An arginine projects from a helix of the target, a response regulatory domain-containing protein from Pedobacter antarcticus, placing a positive charge beside a patch of isoleucine and tyrosine side chains. A nanobody was edited against this helix and a nearby loop. Nothing was measured in the laboratory: all structures and binding outcomes were computed.

Target sequence: MKSTTTLNIVIVDDNLIYQRIISYSLKQNSYNILFQAENGQDCLDQLRQSVVLPHLIILDLDMPVMNGYDTAIHLKASWPAIKIIAYSSTEDPKAFQKIMANGADHFVSKGNDIQELIRKIAQLIIPEVNENIQNGWRKV

Starting nanobody: QVQLVESGGGLVQPRGSLRLSCAASGFTSSILMVSWYRQAPGKEREMVSTISFVNGSTNYSDSVKGRFTISRDNAKNTVYLHMNSLKPEDTAVYYCNALTLYSEPWGQGTQVTVSS

Numbering runs sequentially along each chain, without an antibody scheme. In the starting model, which was the first working design, CDR1 and CDR3 gathered around target Ile17, Arg20, Ile21 and Tyr24. CDR2 reached from that helix to the target loop spanning Lys110 to Asp113.

## Candidate 1

N97A+L99F+S103Y, all in CDR3, made the nanobody far less likely to bind, by the model. Its Asn97 had hydrogen-bonded to target Tyr24, Leu99 had rested against Arg20, Ile21 and Tyr24, and Ser103 had grazed Arg20. The variant could not be placed reliably, so crowding by the new rings was only a possibility.

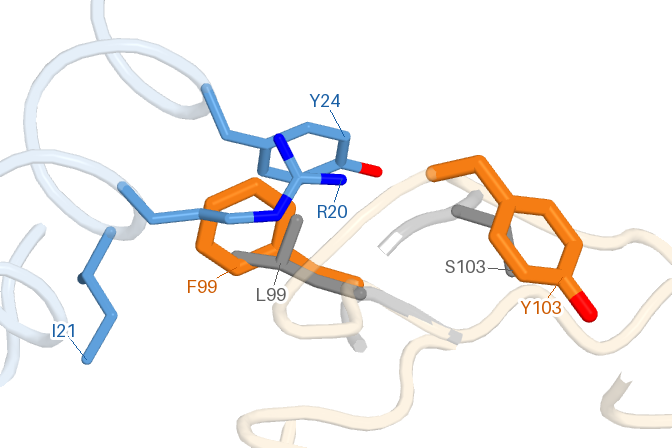
L99F and S103Y overlaid on the earlier pose, with old side chains gray, new ones orange, and target Arg20, Ile21 and Tyr24 blue. Each close-up shows one of several predicted models, with close polar atoms joined by dashes; the text counts only contacts that most of the models share.

## Candidate 2

N97F+Y102F gave a better predicted binder and became the working design. In CDR3, Phe97 traded the hydrogen bond to target Tyr24 for packing against it. Binder position 102 still only brushed Arg20, and Leu99 lost its contact with that arginine. The tyrosine ring may have preferred a nonpolar neighbor, although neither edit was tested alone.

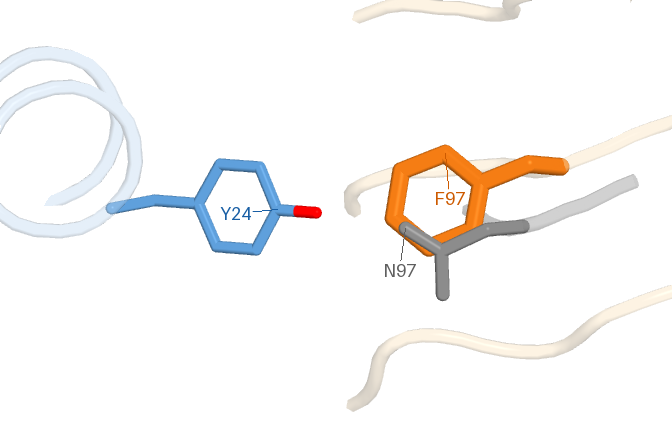
N97F beside target Tyr24.

## Candidate 3

With L32M+T100E, the nanobody was predicted to bind much more weakly. Met32 in CDR1 kept leucine's contacts with target Ile17, Arg20 and Ile21. In CDR3, the backbone at position 100 still bonded to Arg20, and Leu99 regained contact with it. These contacts did not explain the loss.

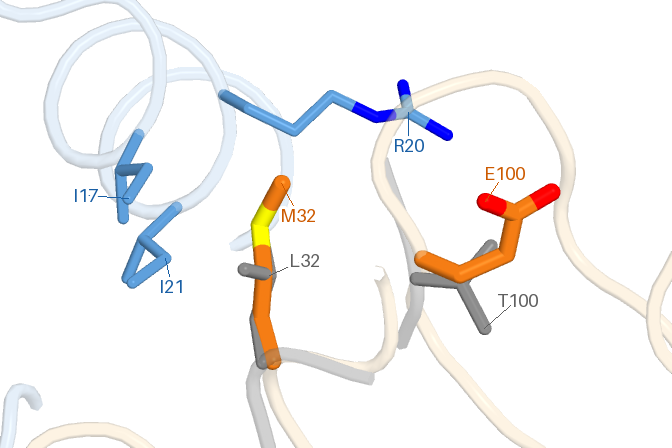
L32M and T100E with target Ile17, Arg20 and Ile21.

## Candidate 4

The CDR2 edits N55T+S57T were disfavored by the calculation. Binder Asn55 had hydrogen-bonded to the target backbone at Lys110, Gly111 and Asn112, whereas threonine merely leaned on Gly111. Binder Thr57 touched Asn112 as well as Asp113. The added packing probably could not repay the loss of the amide's bonds.

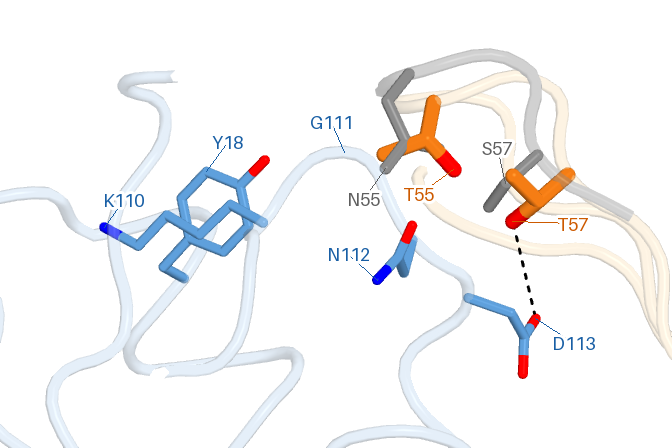
N55T and S57T along the target loop from Lys110 to Asp113.

## Candidate 5

F97M+L99S was predicted to destabilize the complex greatly. Binder Phe97 had lain against target Tyr24, and Leu99 against Ile21 and Tyr24. No dependable arrangement emerged, but a small polar serine would plausibly leave that hydrophobic patch poorly covered.

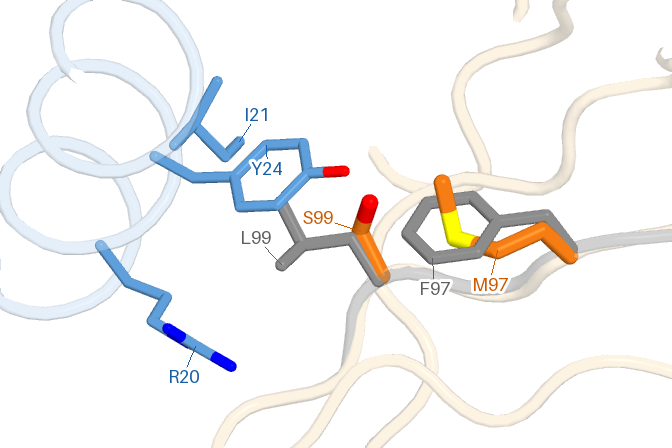
F97M and L99S laid onto the earlier pose, near target Arg20, Ile21 and Tyr24.

## Candidate 6

N55H+L99I+T100R produced a far poorer predicted binder. The edits touched the nanobody's bonds to the target loop, its packing on Ile21 and Tyr24, and a residue whose backbone held Arg20. New contacts were uncertain, though an arginine so near target Arg20 may have been repelled.

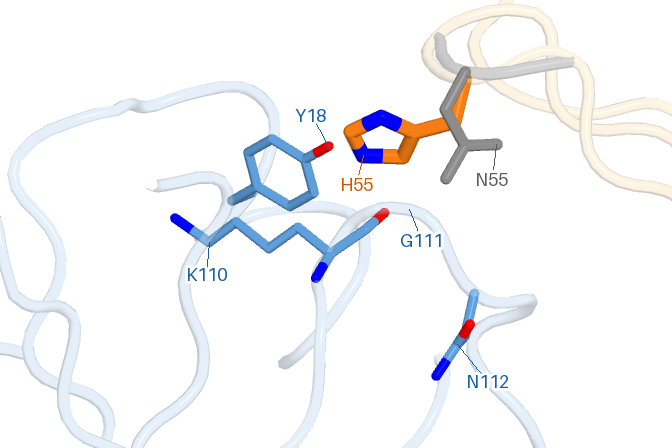
N55H on the earlier pose, with target Tyr18 and Lys110 to Asn112.

## Candidate 7

For L32N+L99R+L101V, the model made binding much less likely and found no convincing placement. Binder Leu32 and Leu99 had together covered target Ile17, Ile21 and Tyr24, while Leu101 had bonded to Arg20 through its backbone. Burying an amide and a charge against nonpolar surface was probably costly.

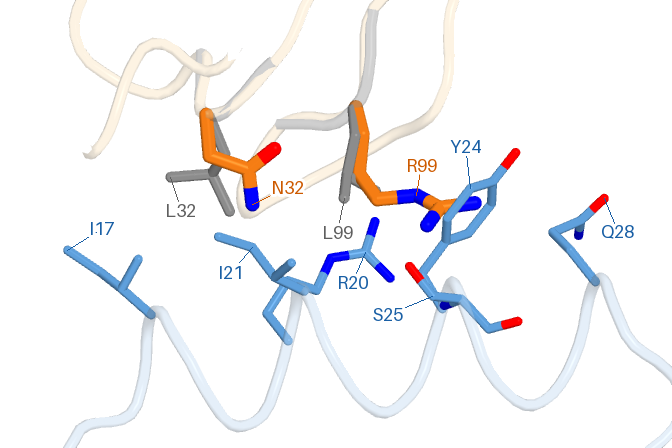
L32N and L99R on the earlier pose, facing target Ile17, Arg20, Ile21 and Tyr24.

## Candidate 8

N55K+F102W was strongly disfavored by the calculation, leaving the binding geometry unsettled. Binder Phe102 had scarcely reached target Arg20, whereas Asn55 had bonded to the loop backbone. Lysine is longer than asparagine and its charged tip cannot accept hydrogen bonds, so it may have fitted poorly, although the tryptophan could also have contributed.

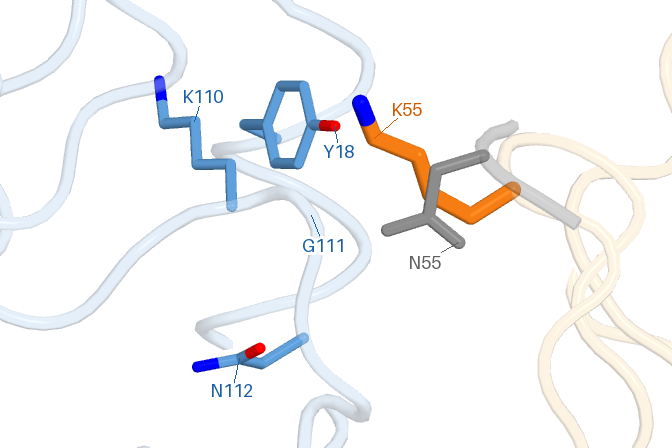
N55K beside target Tyr18 and Lys110 to Asn112.

## Candidate 9

The N55E+E104T variant was predicted to bind far more weakly, with no trustworthy new contacts. Threonine could not preserve the salt bridge from CDR3 Glu104 to target Arg20. At binder position 55, a carboxylate could not donate hydrogen bonds to the loop's carbonyls. Either change might have been responsible.

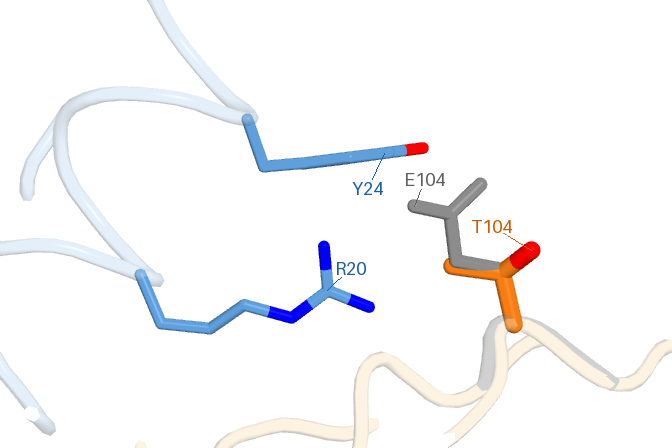
E104T on the earlier pose, near target Arg20 and Tyr24.

## Candidate 10

F97N+S103T yielded a poorer predicted binder. Binder Asn97 recovered its hydrogen bond to target Tyr24 in place of ring packing. Thr103 kept the backbone bond to Arg20 that serine made in the working design, and Leu99 touched Arg20 again. Together with candidate 2, this suggested that packing suited Tyr24 better than a polar link.

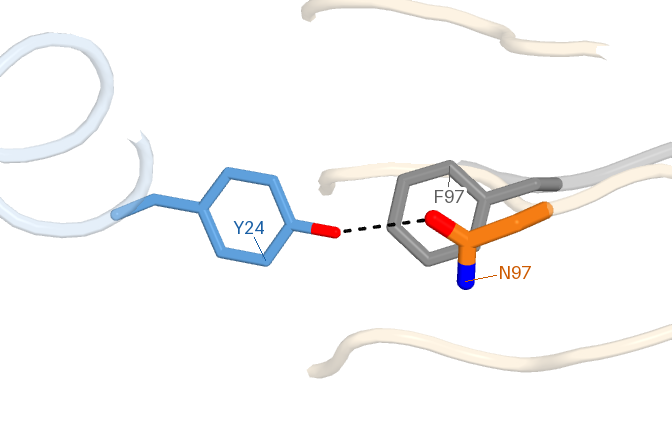
F97N next to target Tyr24.

## Candidate 11

F97I+L99W was predicted to destabilize the complex severely. Both binder positions had met target Tyr24, and Leu99 also Ile21. Although the replacements were hydrophobic, no clear binding mode resulted. Shape may have mattered, since isoleucine branches near the backbone and tryptophan far exceeds leucine in bulk.

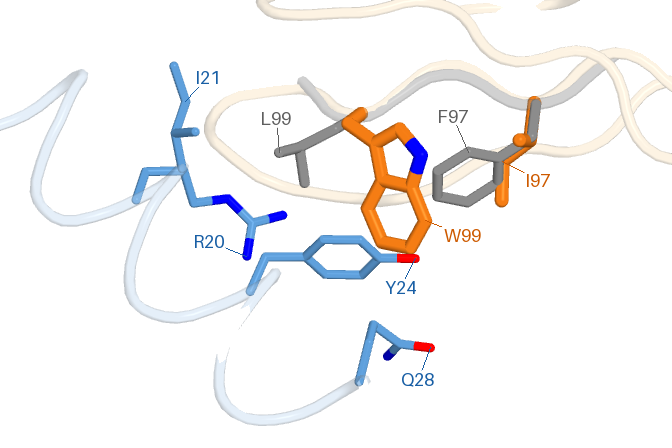
F97I and L99W on the earlier pose, with target Arg20, Ile21, Tyr24 and Gln28.

## Candidate 12

T58L+E104Q left the nanobody much less likely to bind, by the model, and its orientation in doubt. Thr58 in CDR2 had only skimmed target Asp113, while Glu104 had paired with Arg20 and rested on Tyr24. Glutamine keeps glutamate's shape without its charge, making the salt bridge a likely but unproven cause.

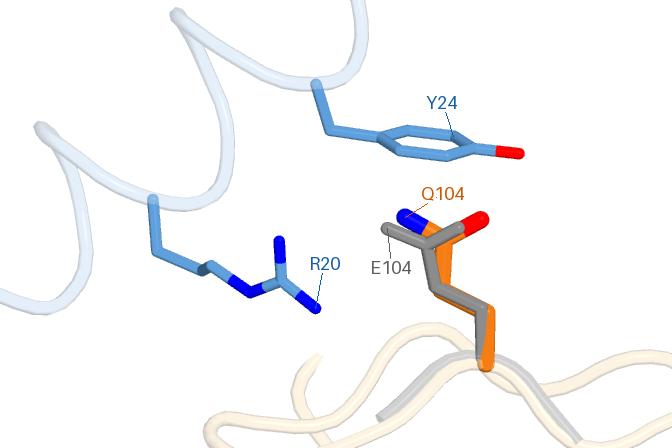
E104Q on the earlier pose, beside target Arg20 and Tyr24.

## Candidate 13

N55K+F97N was heavily disfavored by the calculation. It replaced the binder's amide at the target loop and its ring on Tyr24, and no credible complex formed. Because F97N had accompanied a smaller loss in candidate 10, the lysine probably added to the damage.

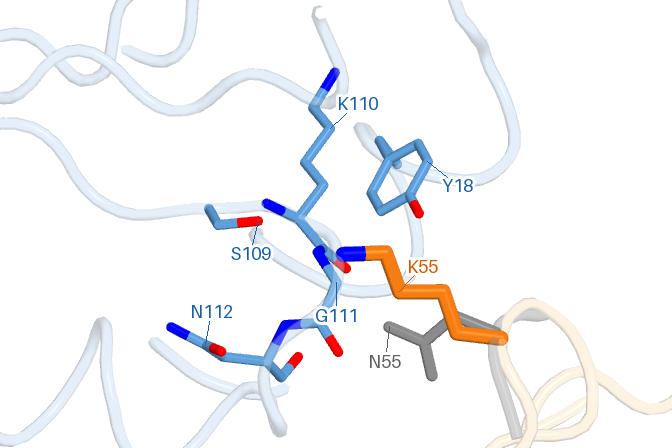
N55K on the earlier pose, with target Tyr18 and Ser109 to Asn112.

## Candidate 14

L32S+T50N+F97I gave a much poorer predicted binder whose contacts could not be assigned. Binder Leu32 had covered target Ile17, Arg20 and Ile21, Phe97 had met Tyr24, and Thr50 in CDR2 had hardly reached Asp113. Lost coverage of the helix was one plausible explanation.

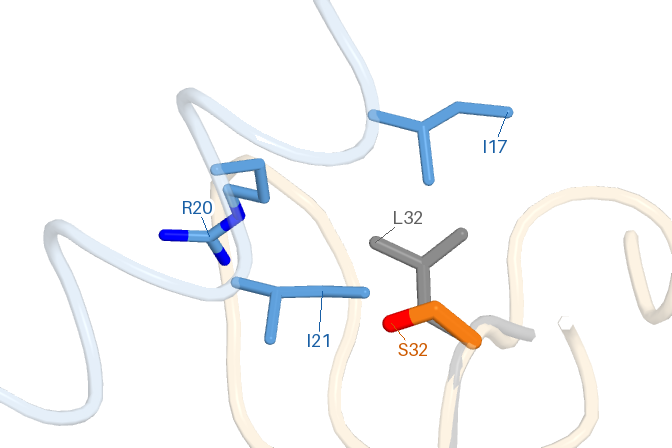
L32S on the earlier pose, facing target Ile17, Arg20 and Ile21.

## Candidate 15

With L99Y+L101F, the design was predicted to bind far more weakly and had no well-defined position. Binder Leu99 had sat against target Ile21 and Tyr24, and the Leu101 backbone had bonded to Arg20. As in candidates 1 and 11, a ring at position 99 may have been too large.

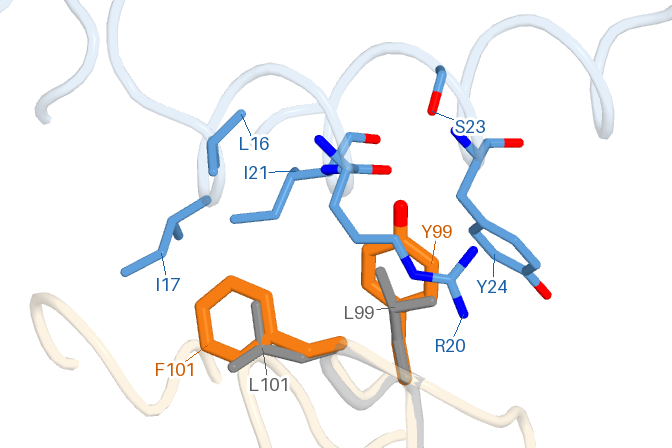
L99Y and L101F on the earlier pose, along target Ile17, Arg20, Ile21 and Tyr24.

## Candidate 16

M33V+N59H was predicted to destabilize the complex sharply. Met33 in CDR1 had touched target Tyr24, and Asn59 in CDR2 had lain against Asp113 and Gln115. Valine is shorter and histidine bulkier than the residues they replaced, but without a reliable structure the cause remained open.

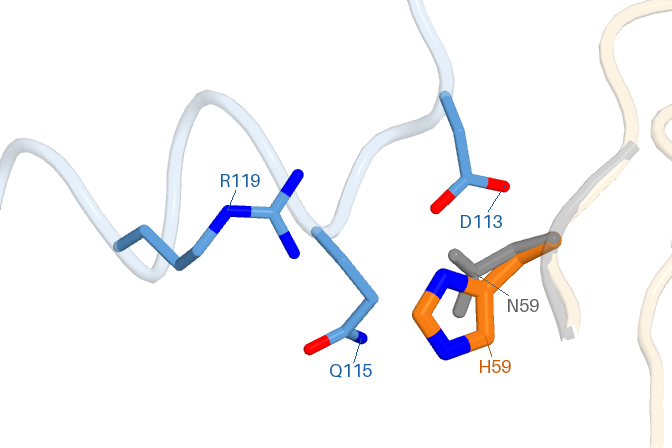
N59H on the earlier pose, near target Asp113, Gln115 and Arg119.

## Candidate 17

The N55Q+F97M+S103T variant was predicted to bind more tightly and became the working design. Binder Gln55 kept the bonds to the target backbone at Lys110 and Asn112, lost that at Gly111, and gained bonds to the Ile114 backbone and to Tyr87. It also nestled against Tyr18, Asp113 and Ile114. An extra methylene apparently carried the same amide farther into the site.

Binder Met97 still lay on target Tyr24, and Thr103 retained the backbone bond to Arg20. Elsewhere in the nanobody, Val54 reached Ile17 and Ser57 bonded to Asp113, while Met33 left Tyr24 and Asn59 left Asp113. Contacts changed most at position 55, but the gain belonged to the edits jointly.

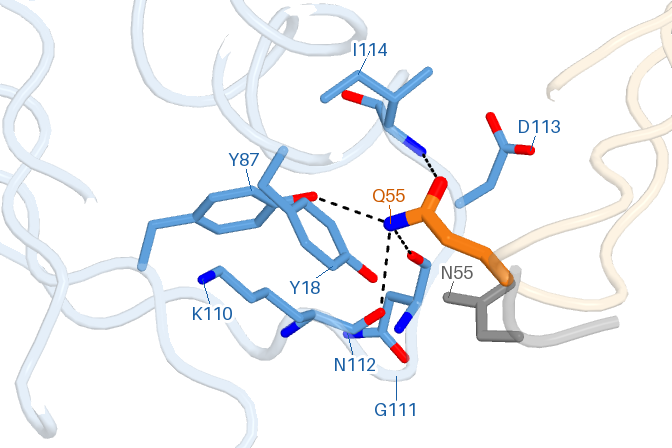
N55Q among target Tyr18, Tyr87 and Lys110 to Ile114.

## The resulting design

Candidate 17 was the best overall, carrying N55Q+N97M+Y102F+S103T relative to the start. It was a far better predicted binder than the starting nanobody, although its interface was modelled with only moderate confidence.

Final sequence: QVQLVESGGGLVQPRGSLRLSCAASGFTSSILMVSWYRQAPGKEREMVSTISFVQGSTNYSDSVKGRFTISRDNAKNTVYLHMNSLKPEDTAVYYCMALTLFTEPWGQGTQVTVSS

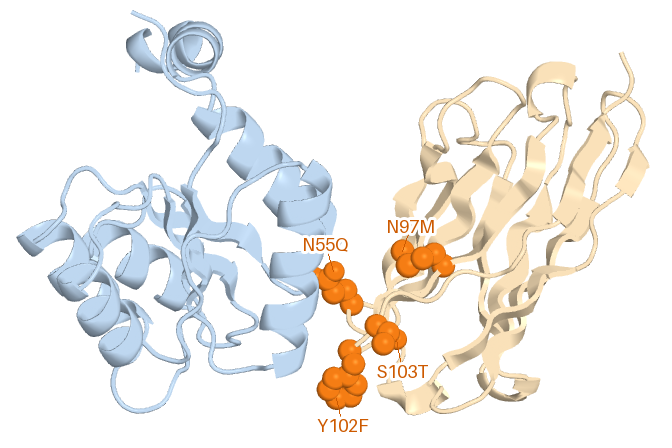
The whole final complex, with the target pale blue, the binder pale orange, and side chains that differ from the start as orange spheres.

Because edits always came in groups, preferences at single positions remained inferences. Against the target helix, the predictions favored nonpolar cover of fitting size: leucines at binder positions 32 and 99, and methionine or phenylalanine at 97 beside target Tyr24. Binder Val54, never edited, completed that cover. Target Arg20 was best served by the negative charge of binder Glu104 and by the CDR3 backbone at 100, 101 and 103. At the target loop, the predictions favored a neutral amide at binder position 55, with glutamine reaching farthest, supported by Ser57 and Asn59.

They disfavored designs that put aromatic, polar or beta-branched residues at binder position 99, replaced Leu32, neutralized Glu104, or exchanged the amide at 55 for a charge, a ring or threonine.